# Side-chain requirements of a minibinder against a Trm112 family protein

The site on this Trm112 family protein from Verrucomicrobiae posed a mixed chemical problem. Exposed nonpolar side chains lay among charged residues and open loop backbone, so a binder had to cover greasy surface without leaving buried polar groups unpaired.

Target sequence: MDLSLSPEILARLVCPVTKKPLHLATEEEAVAWTAPEPFEGVLVTDDASHAYPVREGFPVLVAGEALLPNPSAD

Starting 79-residue minibinder: PSLKESKAALKELSDMVPLASKKRLVSDDPEFIEIGNMVIAVAMKNTMLLENGMPPDSKRLMRVYRLVKSKGFLERLNQ

The two are predicted to dock like this:
């Protein structure tokens, strides 16, 4: 169900560290990010400087939960 | 949590959304920004669920509501 992270909601959210806008990552963008815990999606800043997981259909926009750059991705 | 409790909490959080949307942009406290984001996301998502005839996510809604109260978030919004 697409209602969990609609564009209307995403437009109102910001990175808690940089205050920059975020978007839902494409599959290609998402491979750049990793975490020790599973996640079902990536919210990435428009400049690709920070990323956060989507878990249980909800954005986890918490500085301590930020995703790490994936060293295996380009 | 009863449906009545969930709807009351949703109304309180939804009333905070316009000010939370503005104040988090001028804050340099990540916790304040994080709580503001949580309020916006949970209030809008549950409003959309109800508008589409779907049950609300009452567990998450009440968890955010309790966090807002315990952290004095409304007081911070009004500063």
């Amino acid at each position: 169900m697409d209602l969990s992270l609609s564009p209307e909601i995403l437009a109102r959210l910001v990175c808690p560290v940089t205050k920059k806008p975020l978007h839902l990552a494409t599959e290609e963008e998402a491979v750049a990010w990793t975490a020790p815990e599973p996640f079902e999606g990536v919210l990435v800043t428009d400049d690709a400087s920070h990323a956060y997981p989507v878990r249980e259909g909800f954005p986890v926009l918490v500085a301590g939960e930020a995703l790490l750059p994936n060293p295996s991705a380009d | 949590p009863s449906l009545k409790e969930s709807k009351a909490a949703l109304k309180e959080l939804s009333d905070m959304v316009p000010l939370a949307s503005k104040k988090r942009l001028v804050s340099d406290d990540p916790e304040f920004i994080e709580i503001g984001n949580m309020v916006i996301a949970v209030a809008m998502k549950n409003t959309m669920l109800l508008e589409n005839g779907m049950p609300p996510d009452s567990k998450r809604l009440m968890r955010v509501y309790r966090l807002v109260k315990s952290k004095g978030f409304l007081e911070r919004l009004n500063q």

All structures and outcomes were computed, and none was verified by experiment.

In the starting model, binder helix 2 ran across the site, flanked by contacts from helices 1 and 3 and the loops. Each design was made from the parent, meaning the best design up to that point. Mutations always refer to the binder, and target residues are labelled as such.

## 1. R24Q and E34D

Predicted affinity fell with R24Q in helix 1 and E34D in helix 2, and the parent was kept. Q24 still touched target V14 but lost arginine's hydrogen bond to the backbone of target R12. The shorter D34 retained target V62 and A63 but no longer reached target P16. Binder L25 also lost its contacts, while binder V17 and S21 gained target R12. Neither mutation could be blamed alone.

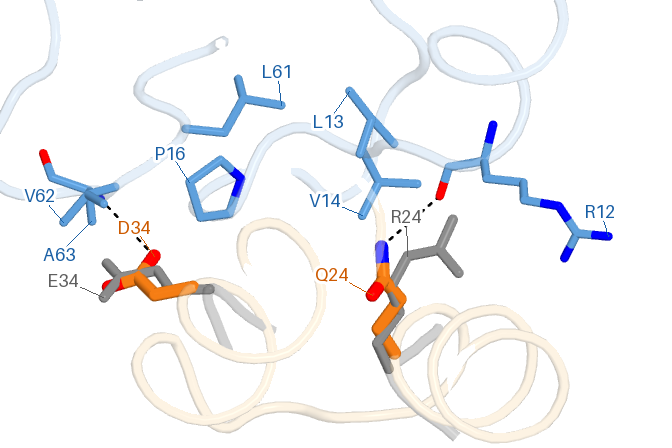
E34D and R24Q near target R12, V14, P16, V62 and A63, with old side chains gray, new ones orange and target residues blue. Dashes in these pictures mark polar contacts in a single prediction; the description keeps to bonds found in a majority of the models.

## 2. R24Y and E34W

The aromatic pair R24Y and E34W underperformed in silico and was dropped. Y24 made no persistent contact. W34 lay against target V62 but gave up target P16 and the hydrogen bond to the target A63 backbone. Added ring surface apparently did not repay the lost interactions.

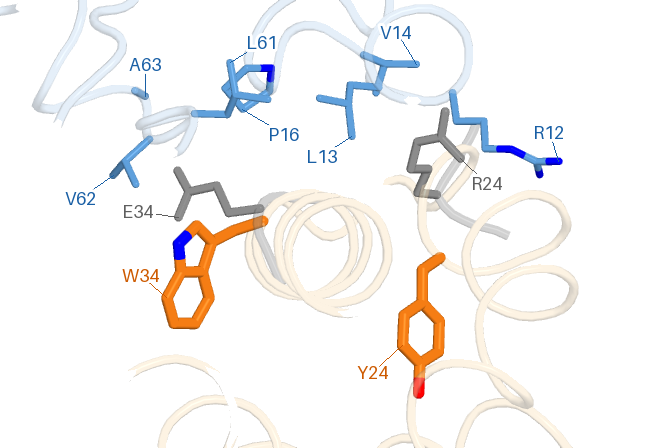
E34W and R24Y with target R12, V14, P16, V62 and A63.

## 3. K45Y and R60L

K45Y in helix 2 and R60L in helix 3 gave a predicted gain, and this design became the parent. K45 had touched target F58 and hydrogen-bonded to the target G57 backbone, whereas Y45 rested on target L3 and S4. L60 kept arginine's contact with target F58 but lost its salt bridge to target E56. Uncharged side chains plausibly suited these partly nonpolar patches, although the two contributions were not separated.

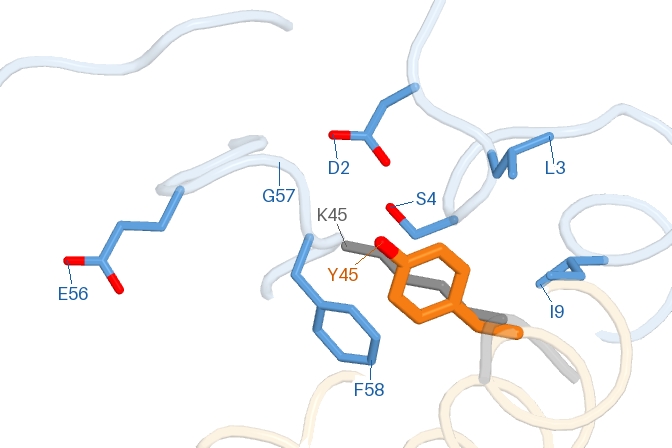
K45Y with target L3, S4, E56, G57 and F58.

## 4. N37H

Computed binding went down sharply with N37H in helix 2, which was discarded. The parent's asparagine had contacted target L13 and hydrogen-bonded to the backbone of target V14. The mutant could not be placed reliably on the target, so a poor fit of the larger ring remained an inference.

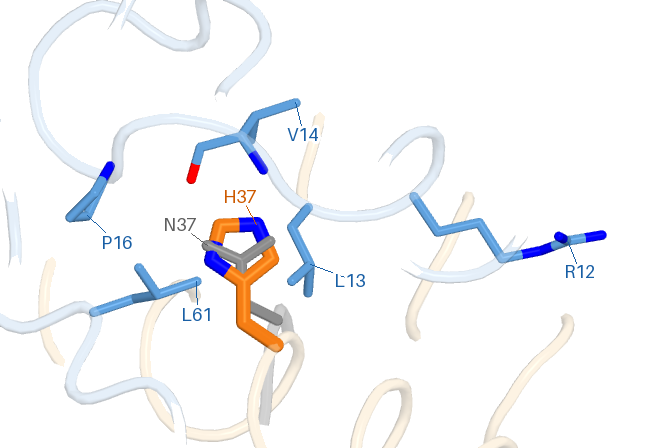
N37H with target R12, L13, V14, P16 and L61.

## 5. N37A

N37A produced a large predicted loss and left the parent unchanged. Again, no trustworthy binding mode emerged. Alanine is too small to crowd the site, but its side chain cannot hydrogen-bond to target V14. Together with histidine, it suggested that this position needed both the size and the bonding geometry of asparagine.

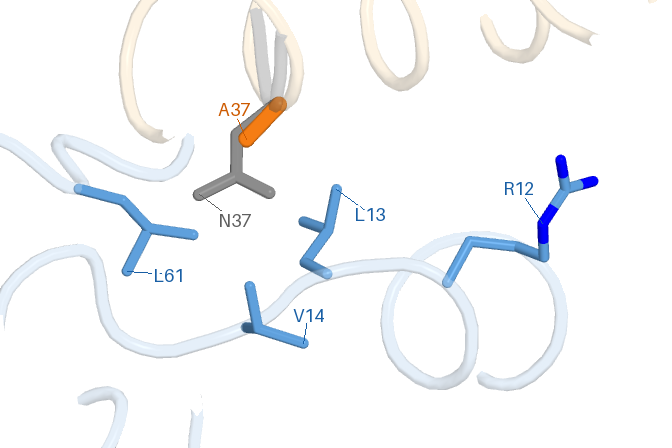
N37A laid onto the parent's pose, with target R12, L13, V14 and L61.

## 6. V17W and M48F

V17W in helix 1 and M48F in helix 2 were predicted to be very harmful together and were not kept. W17, like valine, only grazed target R12, while position 48 exchanged target I9 for target L3. Binder S21 lost a hydrogen bond to target R12, and binder I40 lost target L13. One or both rings may have disturbed the seating of the helices.

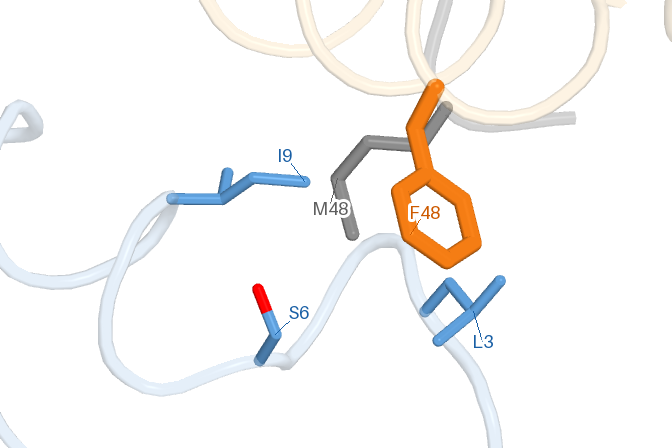
M48F with target L3, S6 and I9.

## 7. I33H and M44R

With I33H and M44R, both in helix 2, predicted affinity fell steeply, and the parent stood. I33 had covered target P16 and K19, and M44 had lain along target E8, I9 and R12. The mutant complex was too uncertain for contacts to be read. Both mutations put polar groups where nonpolar ones had packed, and arginine may also have been repelled by target R12.

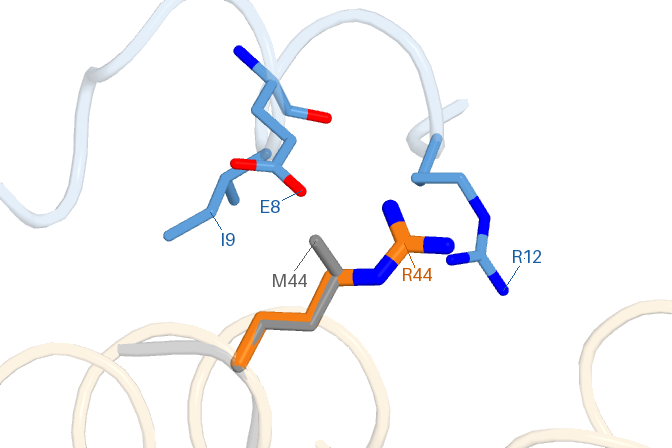
M44R superimposed on the parent's pose, with target E8, I9 and R12.

## 8. E34N and Y45E

A large predicted loss followed E34N and Y45E in helix 2, and neither was retained. N34 touched target L61 in place of target P16, V62 and A63. E45 only skimmed target S4, L5 and I9, losing tyrosine's packing against target L3. Shorter reach at 34 and a charge beside nonpolar surface at 45 were both plausible causes.

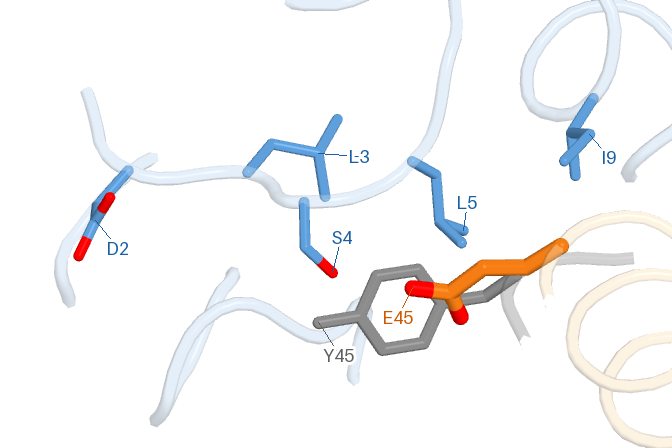
Y45E with target D2, L3, S4, L5 and I9.

## 9. Y45R

Y45R alone underperformed the parent in silico, so tyrosine stayed. Arginine maintained contact with target S4 but not target L3, and binder V42 lost target F58. This comparison isolated a preference for tyrosine over arginine, probably because a neutral ring covered the target leucine better than a flexible, charged chain.

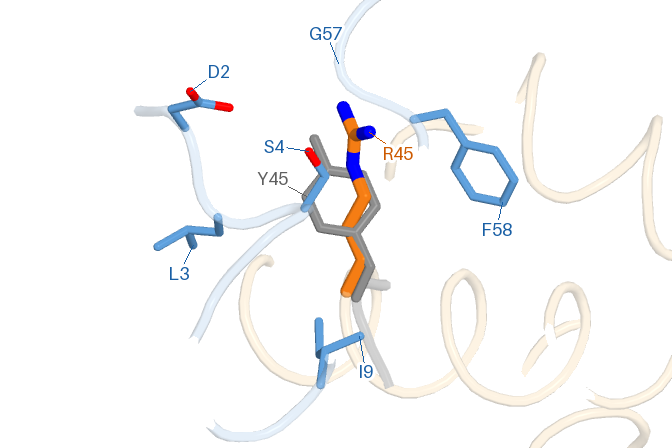
Y45R with target L3, S4, I9 and F58.

## 10. S27A

S27A, in the loop after helix 1, was predicted to be harmless but offered no advantage and was not adopted. Both residues hydrogen-bonded to target K19 through their own backbone, which probably made the serine hydroxyl dispensable.

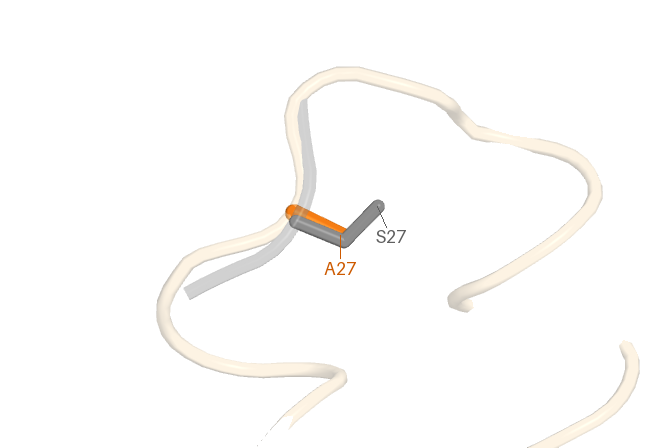
S27A, with no target residue near enough to be drawn.

## 11. I33F and L49F

Computed binding went far down when helix 2 carried I33F and L49F, and the pair was set aside. In the parent, I33 sat against target P16 and K19, whereas L49 merely brushed target L3. No dependable pose was obtained for the mutant. Position 33, also changed in design 7, was the likelier source, but it was never mutated alone.

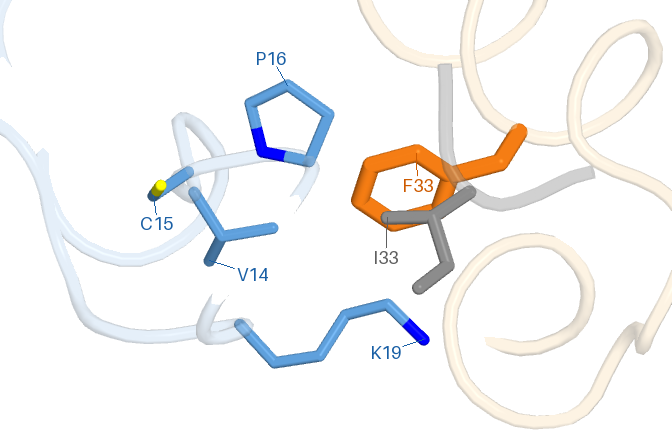
I33F with target V14, C15, P16 and K19.

## 12. R24I

Predicted affinity rose with R24I in helix 1, which was carried into the new parent. Isoleucine kept the contact with target V14 but gave up the hydrogen bond to the target R12 backbone, and binder L25 loosened from target V14 and K19. These losses did not explain the gain. A compact, branched hydrocarbon may simply have matched the target valine better.

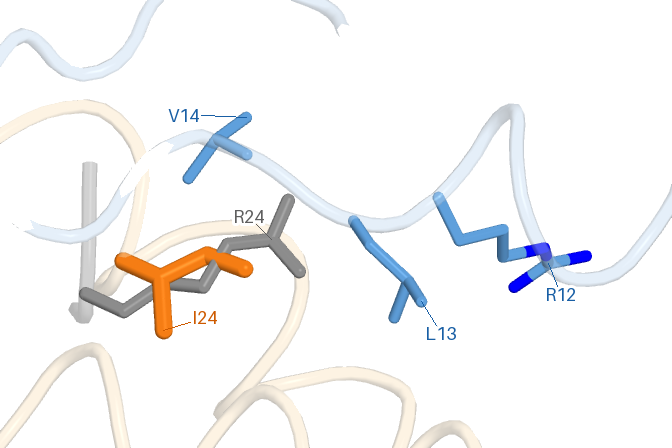
R24I with target R12, L13 and V14.

## 13. L25P and I40L

L25P in helix 1 with I40L in helix 2 greatly underperformed in silico and was rejected. Position 25 touched the target only lightly before and after, and L40 met target R12 and L13 as isoleucine had. However, binder A41 lost target L13, and binder M48 lost target I9. Proline may have distorted helix 1, or the altered branching at 40 may have shifted helix 2.

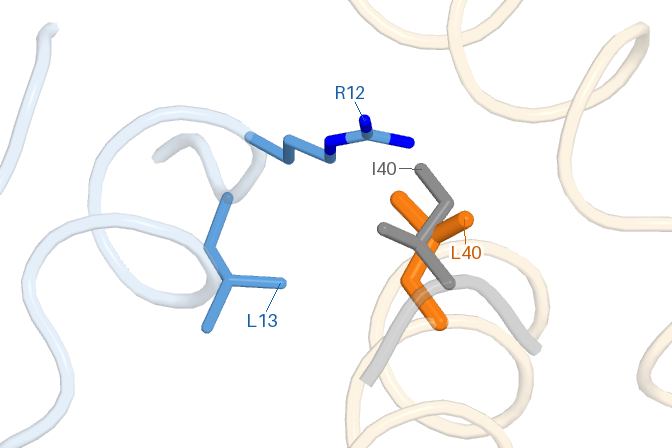
I40L with target R12 and L13.

## 14. S58A

S58A in helix 3 left predicted affinity essentially unchanged, and the parent was retained. Neither serine nor alanine made lasting contact with the target, consistent with a position outside the interface.

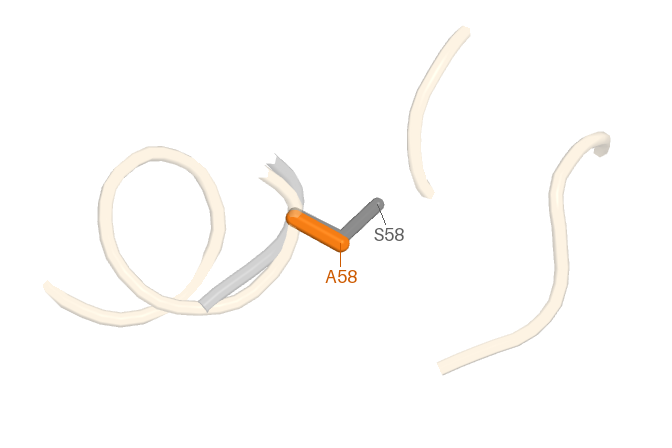
S58A, with no target residue within drawing distance.

## 15. V26Q

Computed binding held about level with V26Q in helix 1, which was not carried forward. Both side chains made only glancing contact with target K19. Binder L25 regained its backbone hydrogen bond to that lysine without evident benefit.

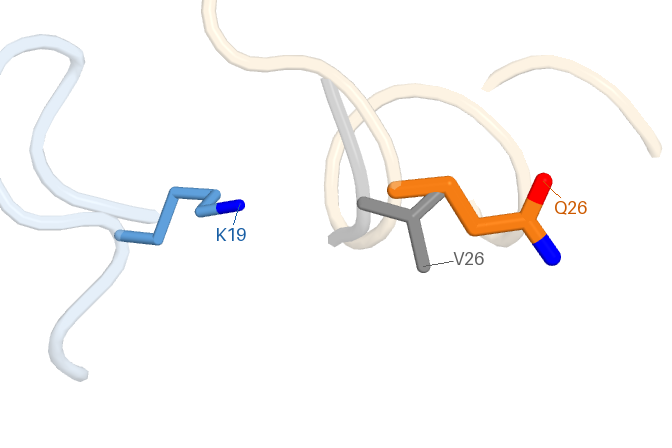
V26Q with target K19.

## 16. D28Y

The loop mutation D28Y brought neither a clear predicted gain nor a loss, so the parent remained. Aspartate's salt bridge to target K19 gave way to a marginal tyrosine contact. The ion pair apparently contributed little, as is common where water competes for surface charges.

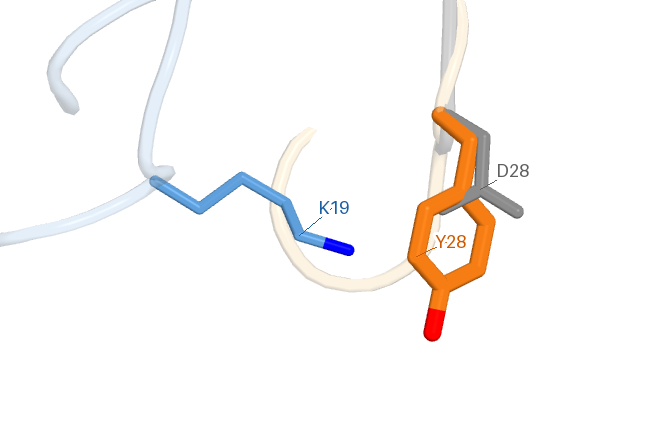
D28Y with target K19.

## Final design and predicted preferences of the target

Design 12, carrying R24I, K45Y and R60L, was the best overall. It far outperformed the starting binder in silico, and its interface was modelled with confidence.

Final sequence: PSLKESKAALKELSDMVPLASKKILVSDDPEFIEIGNMVIAVAMYNTMLLENGMPPDSKLLMRVYRLVKSKGFLERLNQ

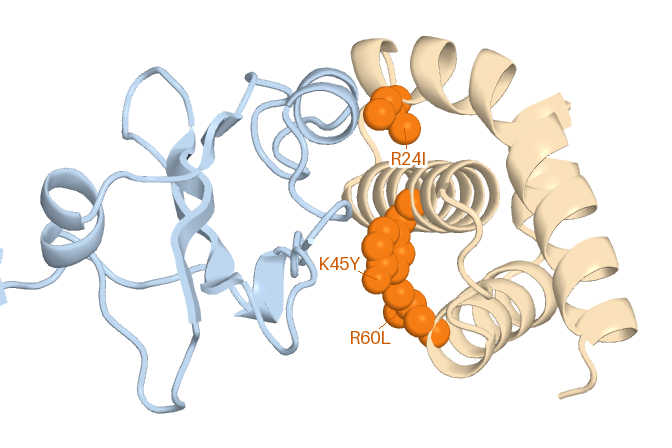
The final complex, with the target pale blue, the binder pale orange and the side chains changed by R24I, K45Y and R60L as orange spheres.

The predictions favored an interface carried by binder helix 2. Its clearest requirement was N37, a small amide bonded to the target V14 backbone. Around it lay nonpolar side chains: I33 on target P16, I40 and A41 on target L13, V42 on target F58, and M44 and M48 on target I9. E34 reached both target P16 and the target A63 backbone. Support for keeping 33, 34, 40, 44 and 48 came only from paired mutations, and 41 and 42 were not varied.

At the edges, the predictions favored uncharged packing: isoleucine at 24 against target V14, tyrosine at 45 against target L3 and, less certainly, leucine at 60 against target F58. Binder positions 26, 27, 28 and 58 each tolerated the substitution tried. The predictions argued against replacing N37 or returning a charge to 45. With less certainty about individual causes, they also disfavored shortening E34, placing proline at 25, and introducing aromatic bulk or polar groups among the aliphatic contacts of helix 2.